Mutations in a nanobody designed against a DUF2007 domain-containing protein

The nanobody covered a surface of the target where hydrophobic side chains from helices and a strand lay alongside acidic ones. The target was a DUF2007 domain-containing protein from Bacillota, and its sequence may represent a single domain.

Target sequence: MAEEWTILMEAANDIEADIICGFLEDKGIPARKADSSPYSGAMRIIGGSAVEVQVLVPHSFLKQAEKVIRDFNKPGKGS

Starting nanobody: QVQLQESGGGLVQSGGSLRLSCAASRNISELFFTGWYRQAPGNQRELVASILGNGNIDYVDSVKGRFTISRDIAENTVYLQMNSLNPEDTAVYYCKGTRFDDGRTYHYWGKGTQVTVSS

Predicted structure:
């Protein structure tokens, strides 16, 4: 079966996306960027709701990824 | 809404140090990404240092070993300790935060604080 990749969150730029992907991979979650859309030009925020860079995870990791992002300030006891 | 306010900028001689502070208007623990960008005249705004989650820290190569990012959740403040400053560090420094909530991403920028390093 082909693994589906799902949008987890949106980074402000390519560098932030790389940093977020590295964080997720450090937590054991595969991550990758979707290249900026064609509508990420000079007025990429007009009407199109264009995001700069999307961070994707495999669908099977979506809940885990959301949890590590939501719980980032909690102590890692028992892990 | 999160409001970010930078302070601690100023004029410093080459080789000197400055500590920037970024105060957040509400609980900084809600910000998955906190970081510092800078923009010198004629250049694009660039990421300088960042904290992801409660531990992942990144620096651009030109500041590694000289700058240290940290945050104090109890004081809702992000810091940038800048040591061994040189004139190429002269820029407006911006605090940036990213909140992730309910599947949505929110980006917040401060207004900036000027850092000037004289030779």
């Amino acid at each position: 079966m082909a693994e589906e990749w799902t949008i987890l969150m949106e980074a402000a730029n390519d560098i932030e996306a790389d940093i977020i992907c590295g964080f997720l991979e450090d937590k054991g979650i595969p991550a990758r960027k979707a290249d900026s859309s064609p509508y990420s030009g000079a007025m990429r925020i007009i009407g199109g709701s264009a995001v700069e860079v999307q961070v994707l995870v495999p669908h099977s990791f979506l809940k885990q990824a959301e949890k590590v992002i939501r719980d980032f300030n909690k102590p890692g006891k028992g892990s | 809404q999160v409001q970010l306010q930078e302070s601690g900028g100023g004029l410093v001689q080459s080789g000197g140090s400055l500590r920037l502070s970024c105060a957040a208007s509400r609980n900084i623990s809600e910000l998955f990404f906190t970081g510092w960008y800078r923009q010198a005249p004629g250049n694009q705004r660039e990421l300088v240092a960042s904290i992801l989650g409660n531990g992942n820290i990144d620096y651009v190569d030109s500041v590694k070993g000289r700058f240290t990012i940290s945050r104090d959740i109890a004081e809702n403040t992000v810091y940038l300790q800048m040591n061994s400053l040189n004139p190429e560090d002269t820029a407006v420094y911006y605090c940036k935060g990213t909140r992730f909530d309910d599947g949505r991403t929110y980006h917040y920028w401060g207004k900036g604080t000027q850092v000037t390093v004289s030779s």

Every structure and every verdict on binding was computed, not measured. Numbering ran sequentially along each chain rather than by an antibody scheme.

At the start, binder F32 in CDR1 rested on target M9, I20, F23, I69 and F72. Binder F33, Y37 and K96 gathered around target E16, while binder F100, T105 and H107 in CDR3 followed target residues L8 to A12. All mutations were in the binder. Each variant was made from, and compared with, the running best, initially the starting nanobody.

Variant 1 combined F33->L and D58->S. F33 had rested against target E16, and D58, in CDR2, against target I19. The pair was predicted to be harmless but brought no gain and was not kept. L33 still reached target E16, whereas S58 made no lasting contact, suggesting that the aspartate had contributed little.

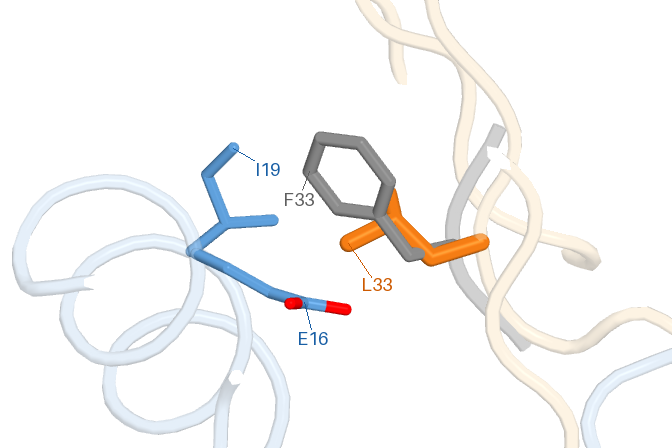
F33->L near target E16 and I19, with the old side chain gray, the new one orange and target residues blue. Dashes in these pictures mark polar contacts in a single prediction; the text follows the consensus of the predictions, so the two can differ.

Variant 2 carried F32->S, G53->N and D58->L. F32 had covered the target's hydrophobic patch, G53 in CDR2 had grazed target F72, and D58 had met target I19. Predicted binding was far weaker, and the starting design stayed. No reliable pose emerged. Replacing a large ring with a small polar group plausibly left the patch uncovered, although the three mutations were not separated.

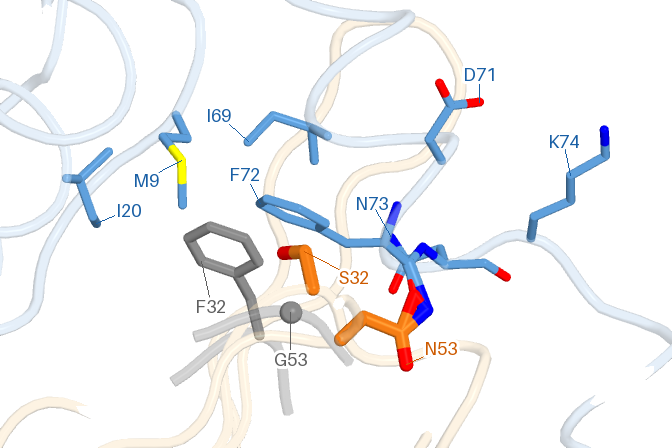
F32->S and G53->N, with target residues including M9, I20, I69 and F72.

Variant 3 introduced I57->T and D58->Y in CDR2. I57 had made no persistent contact, and D58 had lain against target I19. The variant ranked higher and became the running best, carrying both mutations forward. Y58 packed against target I15 as well as I19, while T57 stayed out of contact. An aromatic ring probably suited these two isoleucines better than a carboxylate did, though an indirect contribution from T57 remained possible.

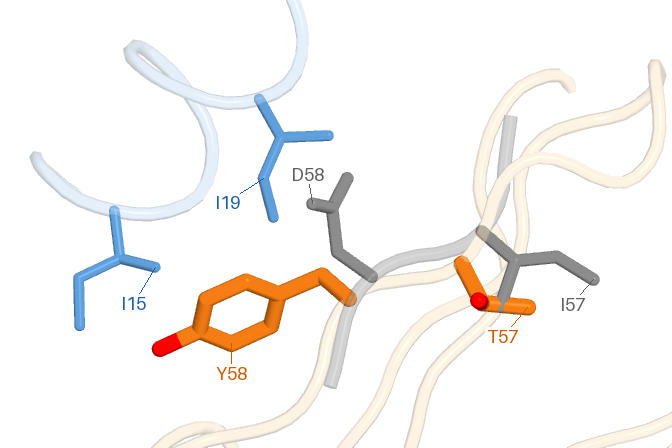
D58->Y and I57->T, with target I15 and I19.

Variant 4 made L52->N and N54->S, also in CDR2. L52 had spanned target I19 and F23, and N54 had leaned on target F23 and F72. It was expected to be a weaker binder and was set aside. Both new residues only brushed the target, although binder S29 gained a backbone hydrogen bond to target N73. Looser packing around target I19 and F23 was the likely cost.

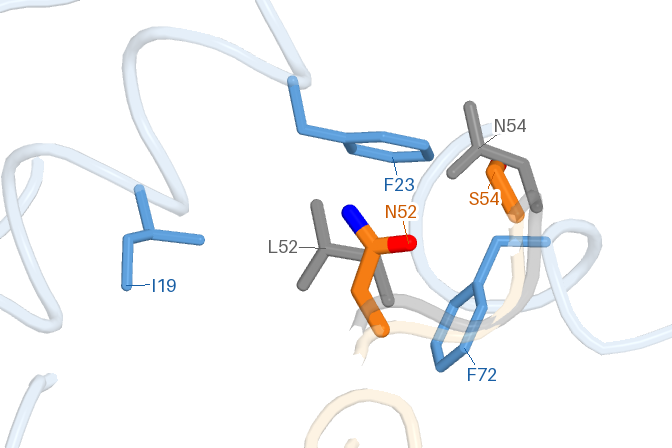
L52->N and N54->S, with target I19, F23 and F72.

Variant 5 paired F33->Y with G103->Q. F33 had packed against target E16, while G103 in CDR3 had scarcely reached target L8 and E66. The variant was inferior by the score and was dropped. Y33 added contact with target I19, Q103 hydrogen-bonded to target E66, and binder T98 bonded to target E16, but binder K96 no longer packed against that glutamate. Rearrangement around E16 may have outweighed the new contacts.

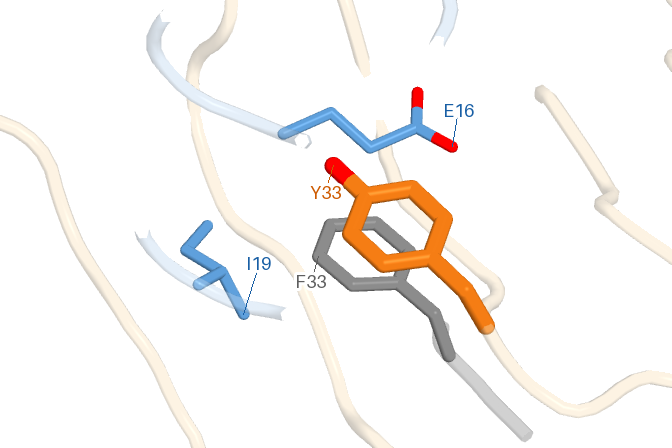
F33->Y, with target E16 and I19.

In variant 6 the mutations were F32->L and N54->Y. In the running best, F32 touched target I20, F23, I69 and F72 and made a backbone hydrogen bond to N73, while N54 touched target F23 and F72. This variant ranked lower and was not kept. L32 met target M9, I69 and F72, and Y54 shifted to target P75. Elsewhere, binder S29 and F33 gained contacts, while binder K96 lost its packing against target E16. Neither mutated residue now covered target F23, which may explain the decline.

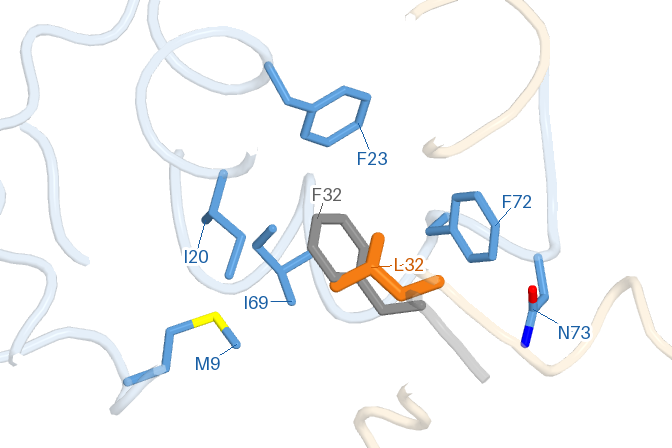
F32->L, with target M9, I20, F23, I69, F72 and N73.

Variant 7 changed neighboring CDR1 residues through F32->N and F33->L. Their rings had lain on the target's hydrophobic patch and on target E16, respectively. The combination was predicted to be very harmful and was discarded. The binder could not be placed with confidence. Because F33->L had been tolerated in variant 1, the polar asparagine at position 32 was the likelier cause.

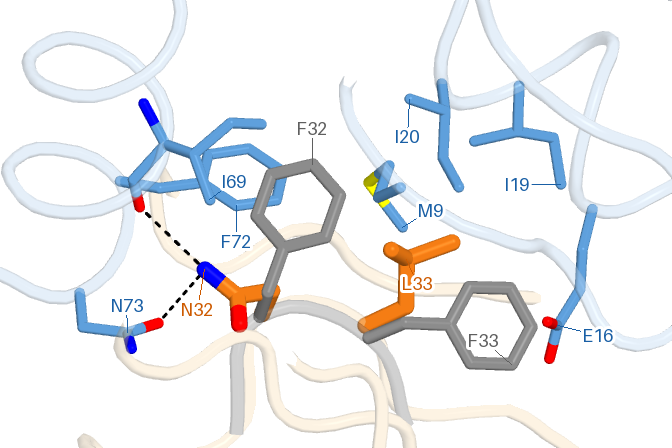
F32->N and F33->L, with target residues including M9, E16, I20 and I69.

Variant 8 contained L52->E and G103->S. L52 had packed against target I19 and F23, and G103 had skimmed target L8 and E66. Predicted binding was weaker, leaving the running best unchanged. The new glutamate retained only target I19, and S103 hydrogen-bonded to target E66. Binder F32 also lost target I20, and binder H107 lost target A12. As with asparagine earlier, a polar residue at position 52 seemed poorly matched to a nonpolar helix face.

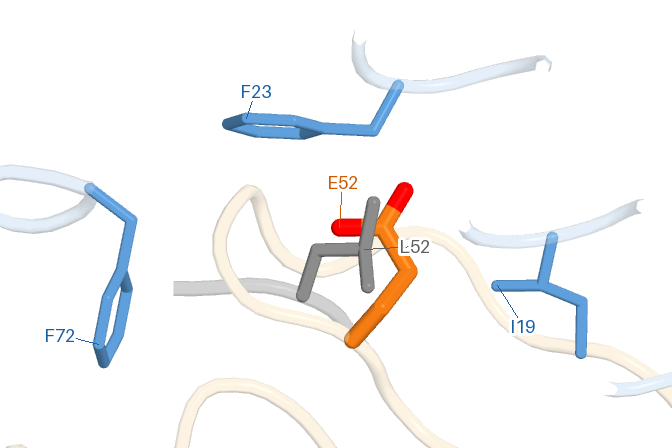
L52->E, with target I19 and F23.

Variant 9 brought together S29->E, K96->L and H107->Y. S29 in CDR1 had lightly touched target N73, K74 and P75, and K96 had formed a salt bridge with target E16. H107 had packed against target A11 and A12 and hydrogen-bonded to target E52 and the E10 backbone. The variant ranked far lower and was rejected. No dependable pose was available to explain this, but removing a salt bridge and adding negative charge near an acidic surface were plausible causes.

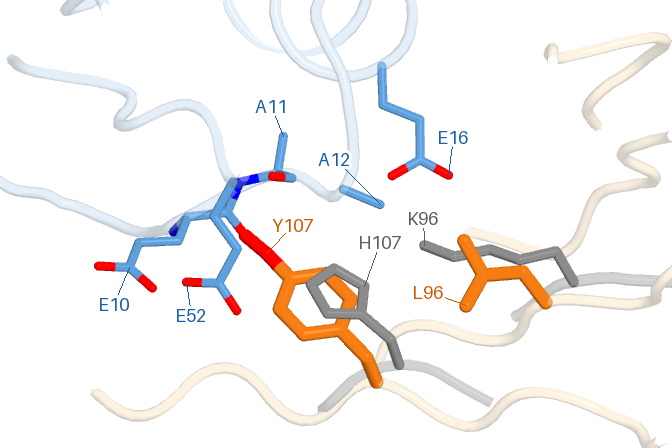
H107->Y and K96->L, with target E10, A11, A12, E16 and E52.

Variant 10 altered CDR3 with F100->Y and H107->M. F100 had sat against target L8, M9, E66 and I69, and H107 had contacted target E10, A11, A12 and E52. The variant was expected to be a stronger binder, and both mutations entered the running best. Y100 preserved the ring's packing and added hydrogen bonds to target E66 and the L8 backbone. M107 gave up the histidine's hydrogen bonds but lay along target E10, A11 and A12. Binder T105 gained packing against target E10, while binder F32 lost target I20. The added hydroxyl, the flexible methionine or both could have improved the fit along the strand.

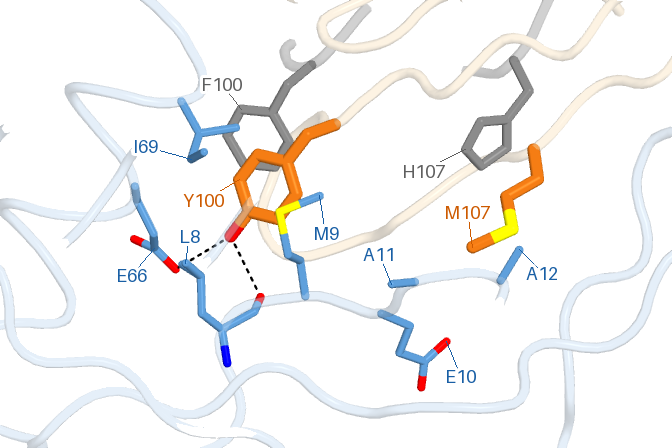
F100->Y and H107->M, with target L8 to A12, E66 and I69.

Variant 11 comprised S29->E, Y100->S and Y106->F. S29 had grazed target F72 and N73, Y100 had engaged target L8, M9, E66 and I69, and Y106 in CDR3 had lacked a stable contact. The set was predicted to be harmful and was not adopted. S100 reached only target M9, while contacts at the other two positions were unchanged. Losing the tyrosine's packing and hydrogen bonds probably mattered most, even though binder F32 regained target I20.

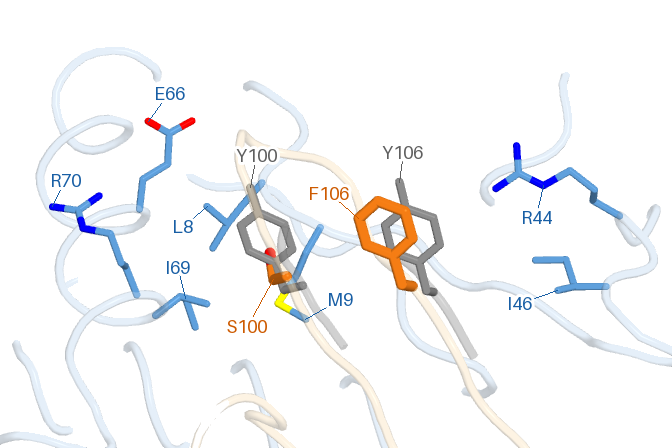
Y100->S and Y106->F, with target residues including L8, M9, E66 and I69.

Variant 12 joined F33->Q to M107->K. F33 had contacted target E16, and M107 had run along target E10 to A12. It was far inferior by the score and was discarded. Its pose was too uncertain to assign contacts. Both mutations put polar groups where nonpolar side chains had packed, so either could have been responsible.

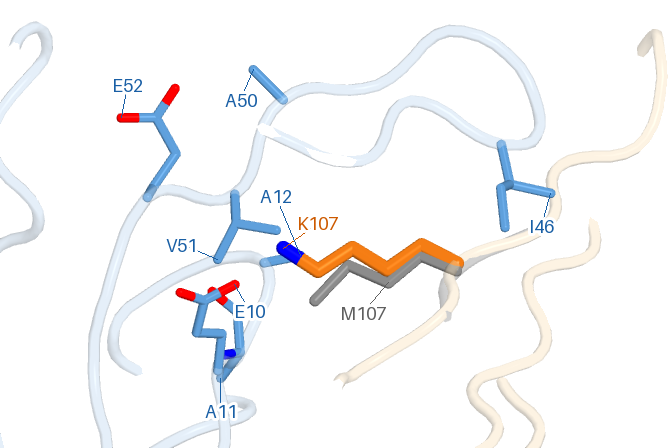
M107->K laid onto the earlier design's pose, with target residues including E10, A11, A12 and E52.

Variant 13 carried G53->E and K96->N. G53 had just reached target F72 and N73, while K96 had packed and paired its charge with target E16. Predicted binding was much weaker, and the running best stood. The model gave no trustworthy placement. A second large drop on replacing K96 pointed to the salt bridge, although a glutamate in place of the small glycine might also have disturbed CDR2.

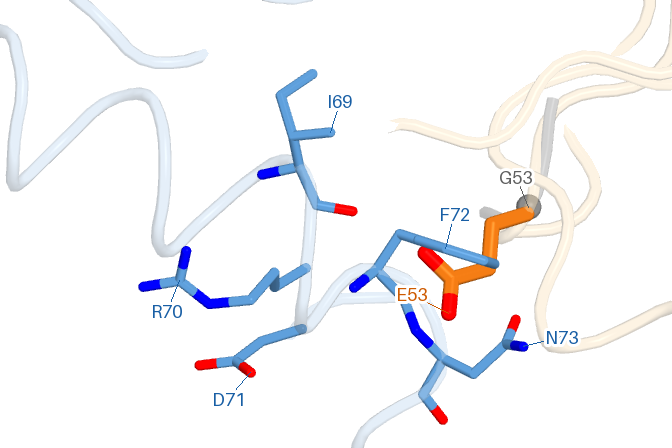
G53->E laid onto the earlier design's pose, with target I69 to N73.

Variant 14 changed CDR2 through G53->T, N54->G and N56->G. G53 had brushed target F72 and N73, N54 had packed against target F23, and N56 had made no regular contact. The variant was superior by the score and became the running best with all three mutations. T53 lightly touched target F23, G54 skimmed target F23 and K27, and G56 remained out of contact. Binder F32 gained target M9 and I20 but lost F72, and binder Y100 lost its bond to the target L8 backbone. The loop's own contacts did not explain the gain; the glycines may have let it relax so that F32 settled differently.

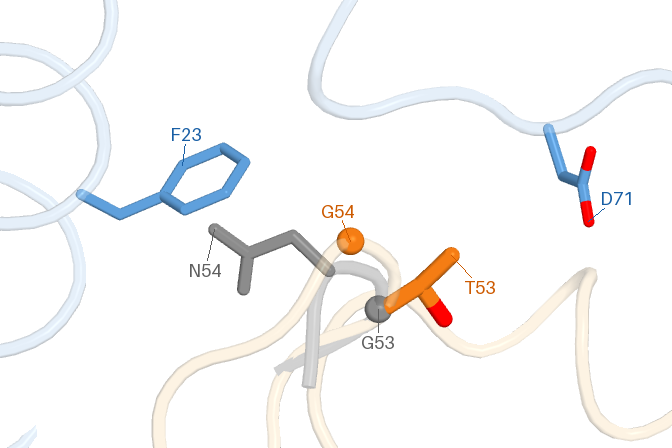
N54->G and G53->T, with the old binder laid onto the new pose beside target F23 and D71.

Variant 15 combined E30->L in CDR1 with G103->S. E30 had made glancing contact with target N73, and G103 by then had no consistent partner. Predicted binding was about the same, and neither mutation was kept. L30 still only grazed target N73, while S103 hydrogen-bonded to target E66. That bond apparently added little, perhaps because water could satisfy the same groups.

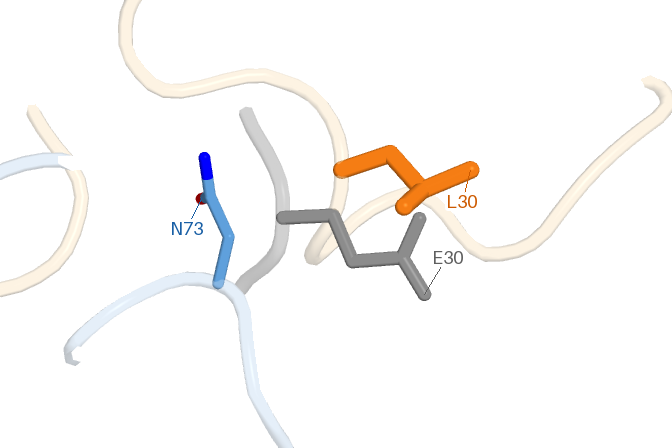
E30->L, with target N73.

Variant 16 paired E30->L with D101->Y in CDR3. E30 and D101 had been in marginal contact with target N73 and K74, respectively. The variant ranked about level with the running best and did not replace it. L30 packed against target D71, and Y101 found no stable partner. Both positions seemed too peripheral to matter much.

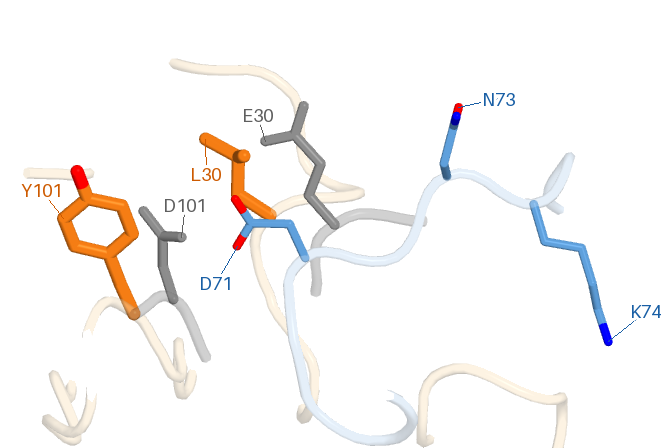
E30->L and D101->Y, with target D71, N73 and K74.

The best design overall was variant 14, which carried G53->T, N54->G, N56->G, I57->T, D58->Y, F100->Y and H107->M. It ranked far higher than the starting nanobody, and its interface was predicted with moderate confidence.

Final sequence: QVQLQESGGGLVQSGGSLRLSCAASRNISELFFTGWYRQAPGNQRELVASILTGGGTYYVDSVKGRFTISRDIAENTVYLQMNSLNPEDTAVYYCKGTRYDDGRTYMYWGKGTQVTVSS

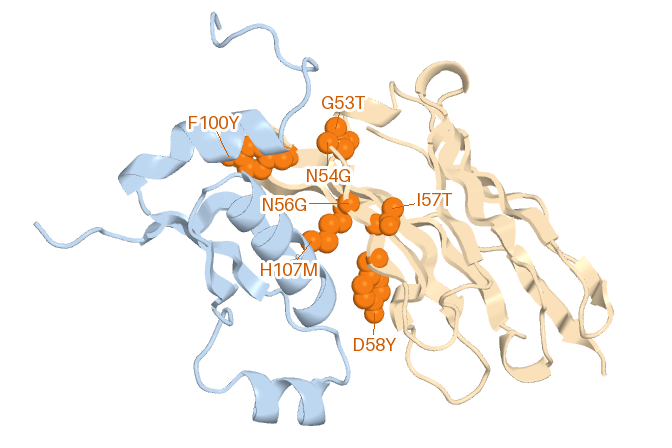
The final complex, with the target pale blue, the binder pale orange and side chains that differ from the start as orange spheres.

The predictions favored a binder that covered the target's helices with large nonpolar groups: F32 over target M9, I20, F23 and I69, L52 over target I19 and F23, and Y58 over target I15 and I19. Around target E16, they favored keeping the positive charge of binder K96 and a nonpolar residue at position 33, either phenylalanine or apparently leucine. Framework Y37 hydrogen-bonded to target N13 and E16 but was never varied. Along the target strand, the preferred binder combination was Y100, offering a ring and a hydroxyl for target E66, with M107 and the unchanged T105. In CDR2, T53, G54 and G56 were favored as a group.

The predictions disfavored variants with smaller or polar residues at binder position 32, polar residues at 33 or 52, serine at 100, lysine at 107, or no positive charge at 96, although each such mutation came with others. Extra hydrogen bonds at the rim brought no evident benefit, and the best-ranked designs kept both the hydrophobic cover and the salt bridge to target E16.